# Tuning a minibinder against a Planctomycetia carboxypeptidase regulatory-like domain

The target was a carboxypeptidase regulatory-like domain-containing protein from Planctomycetia, possibly just one domain of it.

Target sequence: MQKINPLLCTALILALASIGCDGGTTYEVVAATGIVLLDNKPIEGVSVTLVPQRGIKGRGGYATSASDGTFTLQSEPEVEGVVPGNYMVLFRKYAMPDGSSVPPGTSAADANLINQLPEIYSHPEKSPIYATIPPTEPGGLSFELSSRPKPGRR

Starting binder, 67 residues: SEERRREAEELMREINRLIPQMQNIEARGYYYFIKFDFKRREVSIPELKAALEYLKRMHREEQEQQQ

Modelled complex:
Amino acid sequence: MQKINPLLCTALILALASIGCDGGTTYEVVAATGIVLLDNKPIEGVSVTLVPQRGIKGRGGYATSASDGTFTLQSEPEVEGVVPGNYMVLFRKYAMPDGSSVPPGTSAADANLINQLPEIYSHPEKSPIYATIPPTEPGGLSFELSSRPKPGRR
Amino acid sequence: SEERRREAEELMREINRLIPQMQNIEARGYYYFIKFDFKRREVSIPELKAALEYLKRMHREEQEQQQ
């Protein structure tokens, strides 16, 4: 029956079928992990997005920071790792207008979710954060965000 | 609410119309994540507006480079 959440299961099956049809990844990805800090403290629940820059094949990467601020980048659902190269990095952390956690399935536009991070970190024209994959530091990526960022250098 | 949803859909439609006119890999990569997040309802109206303005700039710069 189309009205039972088998459609959600079907959508998951389609996503798995895409991975399965690939027989594994066709992209040469490398593992990439890191940590997100806000004012020098780990921050949980931050959506991290790596937007490909010139010369990158593939789709970039994404992750969500854990309770200790750490994250592991994925390029696709169930594909850990990202294609090596240079990326613009975007960060956001949504909350309900009252500051509470966002229930699953909530529409950011419809619910008027608020971003708890400064706007520049999620703005493709203003983001000051870039990263190179693989990270050159042995500890992985470290993104030190500020609750009061300076608008670019002058 | 319904007006916010309509506005978000209109913004996404403008983005969708712009992308086929572009070859810039950075713009197309960014578009992928915006589209993915939009399907999951995880992009706000301010983010859609910022995305549209960014993609318009990238389109304009691409056209200038092809002259």
């Amino acid at each position: 029956m189309q009205k039972i959440n088998p459609l959600l299961c079907t959508a998951l099956i389609l996503a798995l079928a895409s991975i399965g049809c690939d027989g594994g990844t066709t992209y040469e990805v490398v593992a990439a992990t890191g940590i997100v800090l806000l004012d020098n403290k780990p921050i949980e629940g931050v959506s991290v997005t790596l937007v490909p820059q010139r010369g990158i094949k593939g789709r970039g990467g994404y992750a969500t920071s854990a309770s200790d601020g750490t994250f592991t980048l994925q390029s696709e659902p169930e594909v850990e790792g990202v294609v090596p190269g240079n990326y613009m990095v975007l960060f956001r952390k949504y909350a309900m207008p009252d500051g509470s956690s966002v229930p699953p399935g909530t529409s950011a536009a419809d619910a008027n979710l608020i971003n708890q991070l400064p706007e520049i970190y999620s703005h493709p024209e203003k983001s000051p954060i870039y990263a190179t994959i693989p990270p050159t530091e042995p500890g992985g990526l470290s993104f030190e965000l500020s609750s009061r960022p300076k608008p670019g250098r002058r | 609410s319904e007006e916010r949803r309509r506005e978000a859909e209109e913004l996404m439609r403008e983005i969708n119309r712009l992308i086929p006119q572009m070859q810039n890999i950075e713009a197309r990569g960014y578009y992928y994540f915006i589209k993915f997040d939009f399907k999951r309802r995880e992009v706000s109206i301010p983010e859609l507006k910022a995305a549209l303005e960014y993609l318009k700039r990238m389109h304009r710069e691409e056209q200038e480079q092809q002259q």

The site spanned a target strand surface carrying Thr49, Val51, Leu90 and Arg92, along with the surrounding loops. The binder's second helix lay across those strands and the target's Gln53–Arg59 loop. Its third helix met target Tyr94 and His123–Glu125, while its N-terminus and the loop between those two helices reached the target region around Ala108.

All structures and binding outcomes here were computed, not measured.

## Arg4 to His and Ile25 to Asn

With Arg4 to His and Ile25 to Asn, the complex was predicted to form more readily. In the first helix, Arg4 had rested against target Ala109 and Asn112, whereas His4 only grazed Ala109 and Asp110. In the second helix, Ile25 had hardly reached target Ile56, but Asn25 hydrogen-bonded to its backbone.

An amide suits exposed loop backbone, so Asn25 was the likelier contributor, though it was not tested alone. Both mutations were kept.

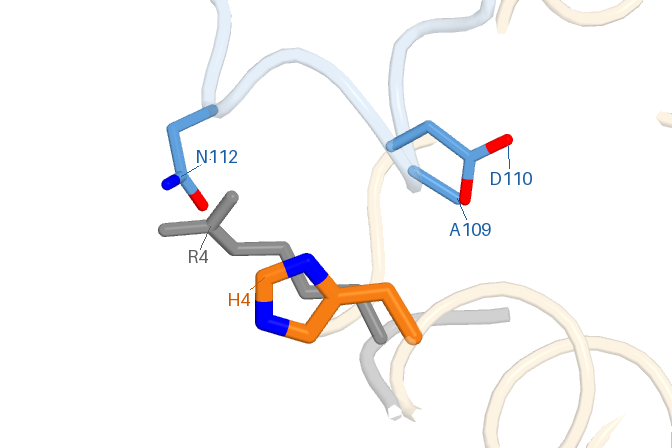
Arg4 to His near target Ala109, Asp110 and Asn112, with the old side chain gray, the new one orange and target residues blue. Here and below, any dashes link polar atoms that lie close in one sampled model; the text goes by what most predictions agree on, which may be fewer bonds.

## Asn24 to Gln and Glu47 to Asn

Asn24 to Gln with Glu47 to Asn fell far short of the best design so far in predicted binding, and the variant could not be placed reliably on the target. Loop residue Asn24 had made no consistent contact. Glu47, in the third helix, had formed a salt bridge with target Arg92 and a hydrogen bond with Tyr94. A shorter, neutral Asn cannot supply that charge pairing, making it the main suspect. The pair was dropped.

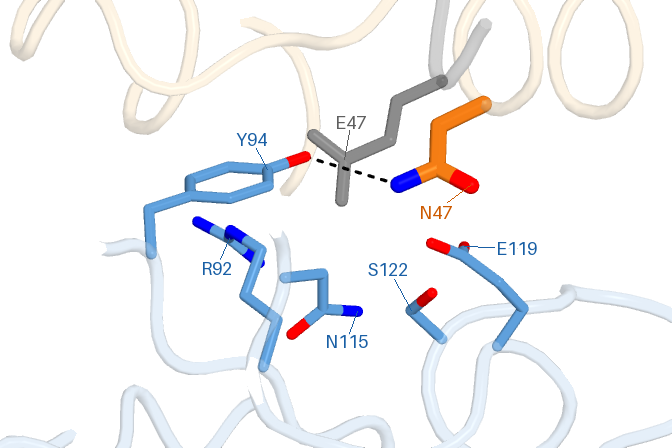
Glu47 to Asn, with target Arg92, Tyr94, Asn115, Glu119 and Ser122.

## Ser1 to Thr and Arg5 to Lys

Ser1 to Thr plus Arg5 to Lys seemed to hurt modelled binding. Thr1 brushed target Asp110 just as Ser1 had, and Lys5 preserved the backbone hydrogen bond from position 5 to that same residue. The contacts did not explain the decline, and neither mutation was retained.

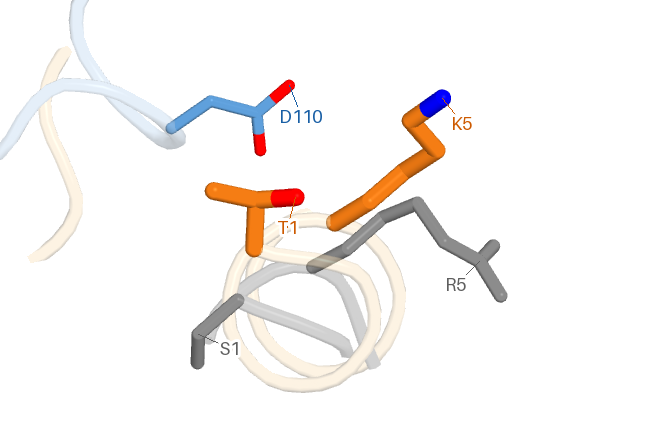
Arg5 to Lys and Ser1 to Thr beside target Asp110.

## Glu42 to Met

Once the binder acquired Glu42 to Met, the complex was expected to be less stable. This loop glutamate had only skimmed target Arg92, Tyr94 and Ala108. Methionine settled against the Tyr94 ring, but binder Ala50 lost contact with target His123. That loss, or removing a negative charge near Arg92, may have outweighed the new packing in this background. The variant was set aside.

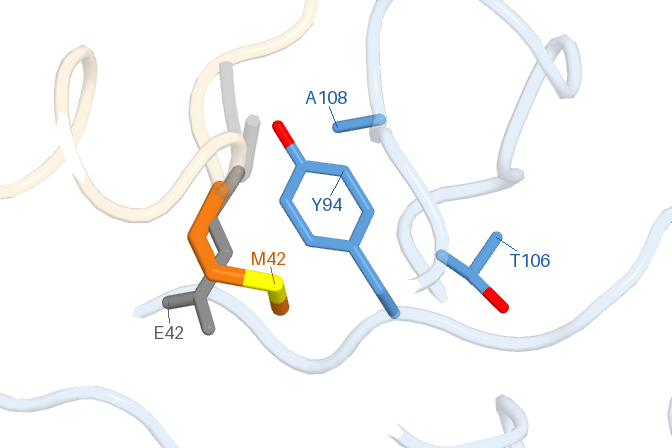
Glu42 to Met, with target Tyr94, Thr106 and Ala108.

## Phe33 to His, Glu42 to Met and Gln65 to Glu

Together, Phe33 to His, Glu42 to Met and Gln65 to Glu boosted predicted affinity. In the second helix, His33 kept most of phenylalanine's packing, against target Thr49, Gly61 and Tyr62, and added hydrogen bonds to the backbone of Leu50 and Arg59. Near the binder's C-terminus, Glu65 turned a glancing contact with target Arg54 into a salt bridge. Met42 again lay against target Tyr94, now with a backbone hydrogen bond to Arg92.

Since Met42 alone had done worse, the gain probably came from the other mutations or from the combination. All three went forward.

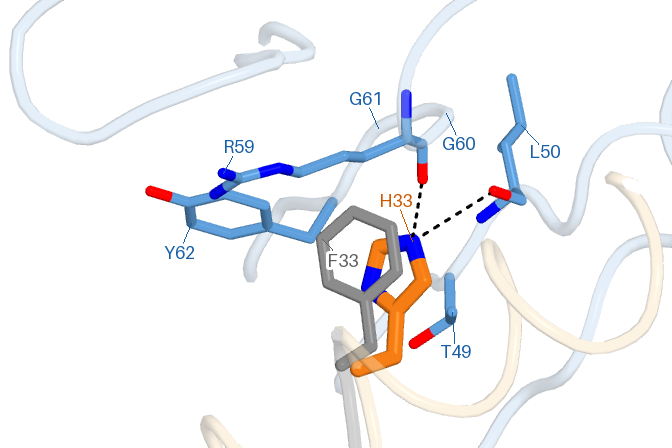
Phe33 to His among target Thr49, Leu50, Arg59, Gly60, Gly61 and Tyr62.

## His4 to Phe

His4 to Phe left predicted binding about level with the best design so far. Phenylalanine made fuller contact with target Ala109 and Asp110, yet brought no clear benefit, suggesting that extra packing at this edge mattered little. His4 stayed.

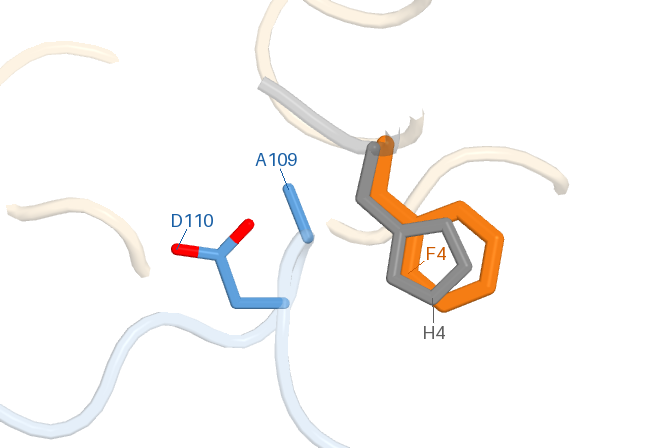
His4 to Phe next to target Ala109 and Asp110.

## Asn24 to Arg

With Asn24 to Arg, the modelled complex formed more readily. Where asparagine had no lasting partner, arginine sat near target Arg54, a pairing of like charges that would normally be unfavorable. Elsewhere, binder Glu26 gained packing against Arg54, while Tyr30 lost touch with target Leu90. An indirect adjustment of the loop was possible, but the contacts offered no clear explanation. Arg24 was kept.

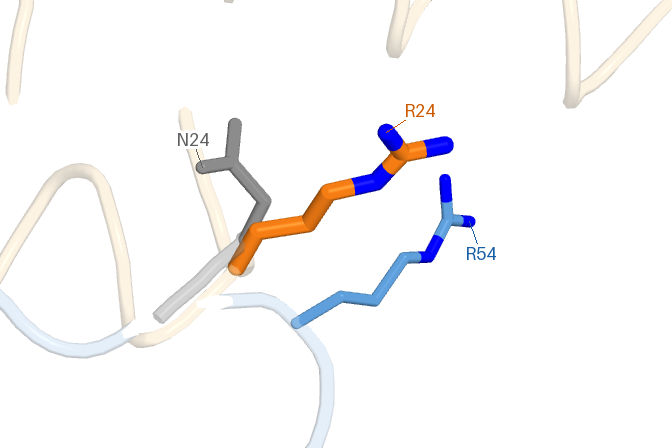
Asn24 to Arg near target Arg54.

## Ile45 to Met, Tyr54 to Asn and Arg57 to Glu

The variant with Ile45 to Met, Tyr54 to Asn and Arg57 to Glu badly underperformed the best design so far in the prediction, which gave no dependable binding arrangement. All three positions lay in the third helix. Ile45 had touched target Ala109, Tyr54 had covered Pro124 and Glu125, and Arg57 had formed a salt bridge with Glu125.

Losing the aromatic ring and reversing the charge beside an acidic target residue were both plausible causes, but could not be separated. None was kept.

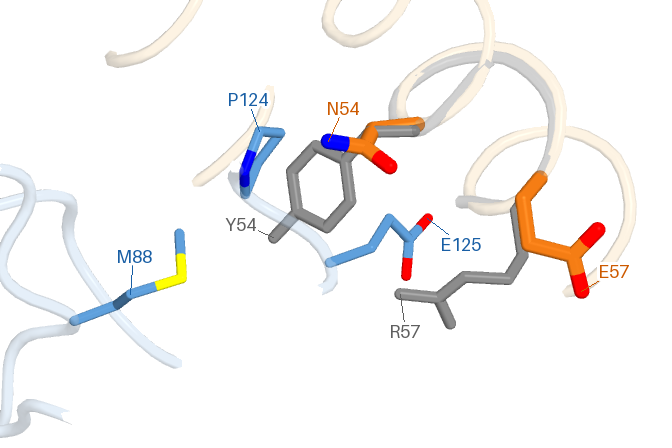
Tyr54 to Asn and Arg57 to Glu, with the variant laid onto the earlier design's pose near target Met88, Pro124 and Glu125.

## Ile34 to Phe and Arg41 to Gly

Ile34 to Phe with Arg41 to Gly appeared to help computed binding. In the second helix, Phe34 just reached target Arg92, where isoleucine had made no regular contact. In the loop, Gly41 gave up arginine's contacts with target Gly105 and Ser107 but preserved the backbone-to-backbone hydrogen bond with Ala108.

Binder Tyr30 also regained target Leu90, and Tyr32 and Glu47 gained hydrogen bonds to target Glu76 and Ser122 respectively, although binder Met42 and Ser44 lost some contacts. A more flexible loop may have let the helices seat better. Both mutations were carried forward.

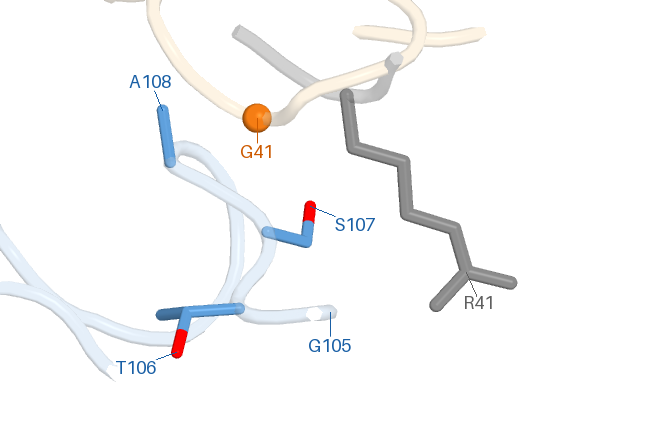
Arg41 to Gly alongside target Gly105, Thr106, Ser107 and Ala108.

## Arg57 to Tyr and Glu65 to Asp

With Arg57 to Tyr and Glu65 to Asp in place, the complex was predicted to be less stable. Asp65 maintained the salt bridge to target Arg54, but Tyr57 found no consistent partner to replace arginine's bridge to target Glu125. That pointed toward position 57 needing its positive charge, although the shorter acid at 65 could have contributed. Both were discarded.

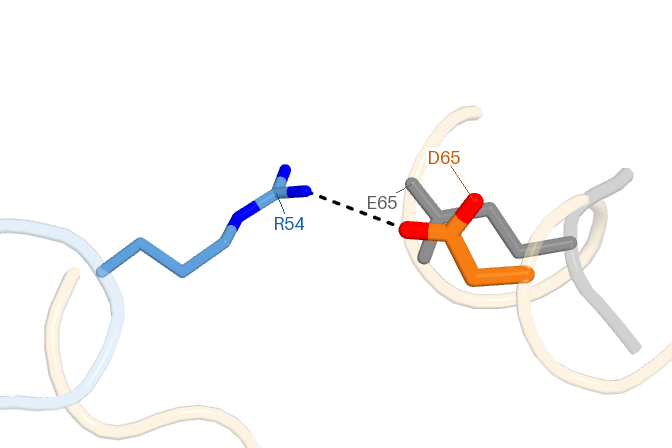
Glu65 to Asp beside target Arg54.

## Glu53 to Met

Glu53 to Met left predicted affinity essentially unchanged. Either side chain at this third-helix position only grazed target Glu125. New contacts appeared from binder Val43 and Ile45 to target Ala109, and from binder Ser44 to target Tyr94, without a net gain. The position looked peripheral, and Glu53 remained.

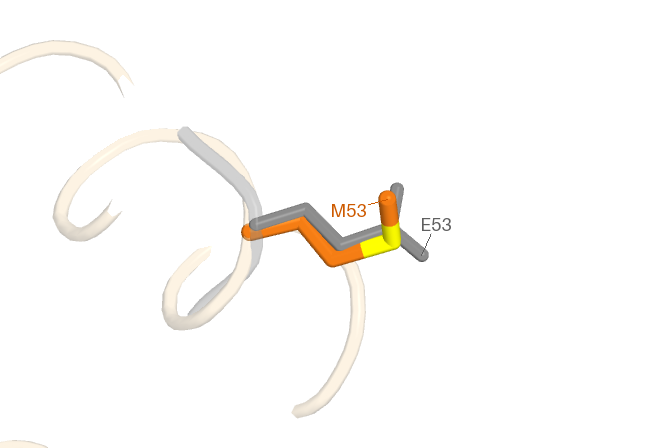
Glu53 to Met, with no target residue near enough to draw.

## Tyr32 to Gln, Glu47 to Met and Glu65 to Arg

Under Tyr32 to Gln, Glu47 to Met and Glu65 to Arg, modelled binding deteriorated sharply. Gln32 still lay against target Arg59 but lacked tyrosine's hydrogen bond to Glu76. Met47 touched target Arg92 but lost the salt bridge, along with the hydrogen bonds to Tyr94 and Ser122. Arg65 no longer paired with target Arg54.

Binder Arg40 also ended up near target Arg92. Stripping acidic partners from the target's arginines probably cost a lot, and the variant was rejected.

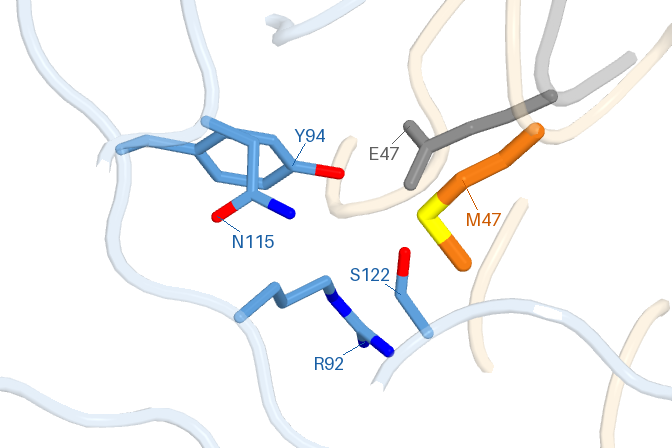
Glu47 to Met, with target Arg92, Tyr94, Asn115 and Ser122.

## Asn25 to Gly and Tyr32 to Arg

Asn25 to Gly and Tyr32 to Arg gave a complex predicted to form much less readily. Glycine lost the hydrogen bonds that Asn25 had made to the backbone of target Ile56 and Gly58. Arg32 gained a salt bridge with target Glu76 and a hydrogen bond to the Ser75 backbone, but put its positive charge against Arg59. The new bridge apparently could not offset the lost loop bonds, the repulsion, or both. Neither mutation was adopted.

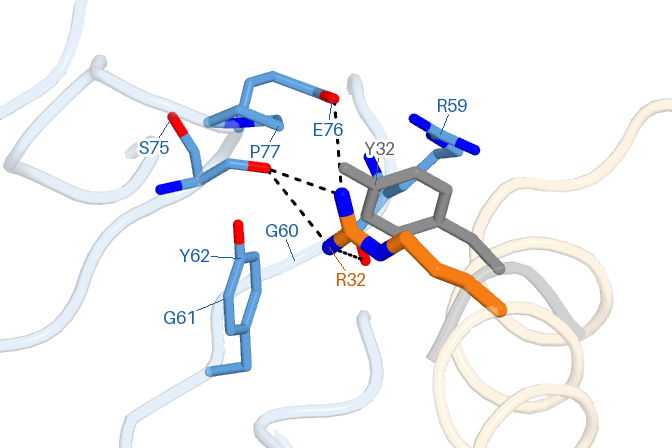
Tyr32 to Arg, with target Arg59 through Tyr62 and Ser75 through Pro77.

## Tyr30 to Asp and Glu53 to Lys

In predicted binding, Tyr30 to Asp with Glu53 to Lys trailed the best design so far by a wide margin. Tyr30, in the second helix, had occupied the hydrophobic patch formed by target Val51, Leu90 and Pro124. Neither Asp30 nor Lys53 held a contact, the binder shifted, and its Asn25 lost hold of the target loop.

A small, charged side chain is a poor match for that patch. Because position 53 had tolerated methionine, Asp30 was the likelier cause. The pair was dropped.

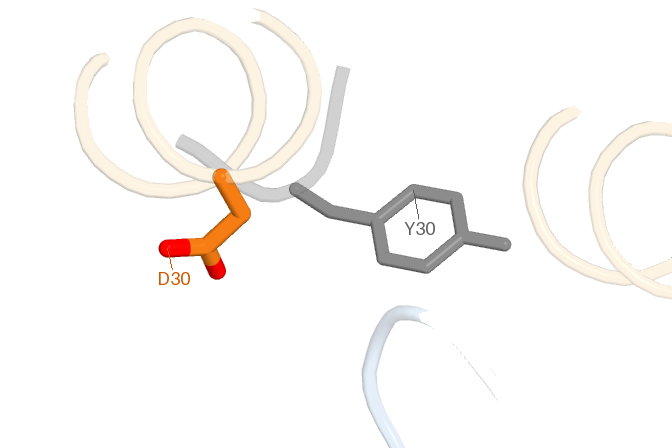
Tyr30 to Asp, with the old binder laid onto the new pose and no target residue close enough to show.

## Gly29 to Met and Asp37 to Tyr

Gly29 to Met plus Asp37 to Tyr seemed to strengthen modelled binding. Both sat in the second helix. Gly29 had scarcely reached the target, while methionine filled the space against Pro52, Gly58 and Arg59. Tyr37 traded aspartate's salt bridge with target Arg92 for packing against Arg92 and Ser47, plus a hydrogen bond to Thr49.

Binder Met42 also reached target Leu113, and Tyr32 switched its hydrogen bond from target Glu76 to Arg59, while His33 lost some packing. Better surface coverage probably paid off, with Glu47 still countering the charge of target Arg92. Both mutations were kept.

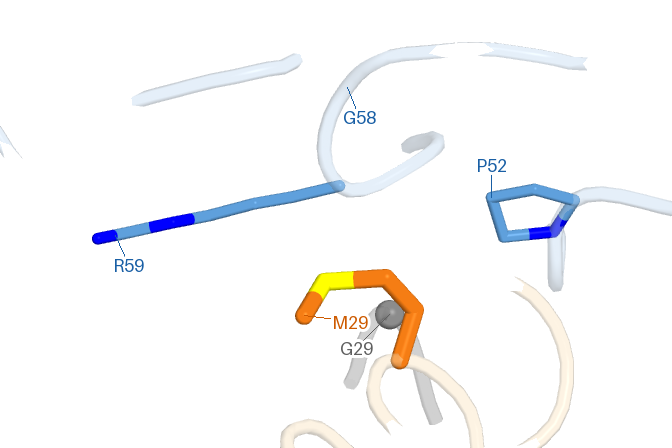
Gly29 to Met against target Pro52, Gly58 and Arg59.

## Phe34 to His and Ala50 to Ile

After Phe34 to His and Ala50 to Ile, the complex was expected to be far less stable. Locally both looked productive: His34 hydrogen-bonded to target Arg92, and Ile50 extended alanine's contact with target His123 to Pro124.

However, binder Met29 lost target Gly58, and binder Tyr37 and Ser44 lost their hydrogen bonds to target Thr49 and Tyr94. The branched isoleucine may have disturbed a close fit, or Phe34 may have been supporting the binder's fold. Neither change was retained.

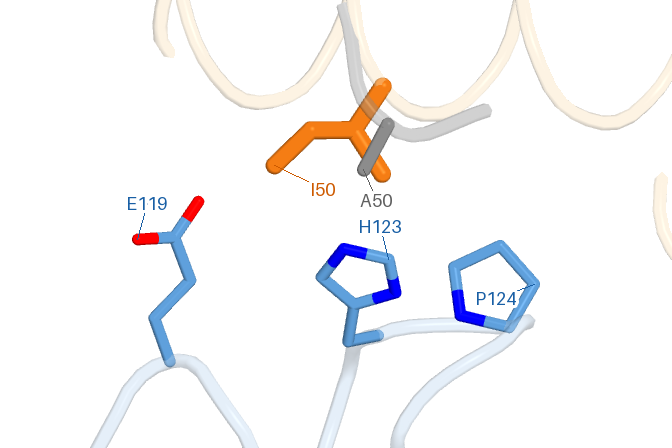
Ala50 to Ile near target Glu119, His123 and Pro124.

## Met29 to Trp and Glu47 to Ser

Met29 to Trp with Glu47 to Ser severely compromised predicted affinity. Trp29 lay against target Pro52, Arg59 and Gly60 and hydrogen-bonded to the Leu50 backbone. Meanwhile binder Tyr32 lost target Arg59 and Glu26 lost Arg54, suggesting crowding. Ser47 hydrogen-bonded to target Glu119 but gave up the links to Arg92, Tyr94 and Ser122. Either mutation could have been responsible, and both were discarded.

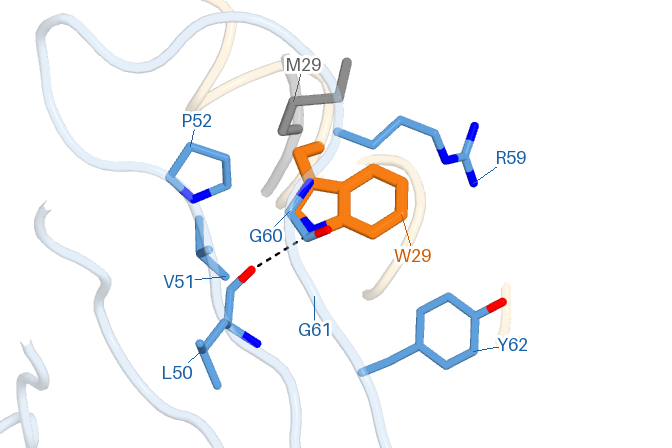
Met29 to Trp, with target Leu50, Val51, Pro52 and Arg59 through Tyr62.

## The resulting design and what this target favors

The best design overall was the variant that introduced Met29 and Tyr37. It also carried His4, Arg24, Asn25, His33, Phe34, Gly41, Met42 and Glu65. Its predicted binding was far better than the starting binder's, and its interface was modelled with confidence.

Final sequence: SEEHRREAEELMREINRLIPQMQRNEARMYYYHFKFYFKRGMVSIPELKAALEYLKRMHREEQEEQQ

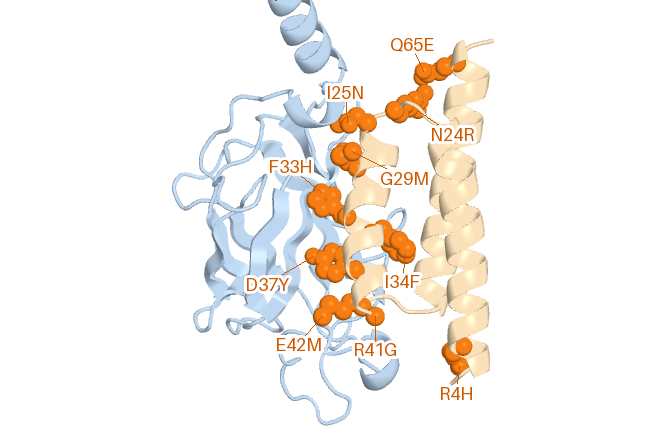
The whole final complex, with the target pale blue, the binder pale orange and side chains that differ from the start as orange spheres.

Most mutations came in groups, so the preferences of single positions remain inferences. Along the second helix, the predictions favored an aromatic Tyr30 on target Val51, Leu90 and Pro124, a flexible Met29 against Pro52 and Arg59, and Tyr37 over Arg92 and Thr49. They also favored polar groups facing the target's Ile56–Arg59 stretch, supplied by binder Asn25, Tyr32 and His33.

Along the third helix, they favored complementary charges: binder Glu47 for target Arg92, Arg57 for Glu125, and an acid at 65 for Arg54. Every variant that replaced Glu47 did far worse, though each also had other mutations. A small Ala50 and an aromatic Tyr54 suited the target's His123–Glu125 loop.

The predictions argued against removing or reversing those charges, putting a small charged residue at binder position 30, or enlarging Met29 or Ala50. Extra hydrophobic surface at peripheral positions 4 and 53 bought nothing, and new local contacts were a poor bargain when they came at the cost of these central ones.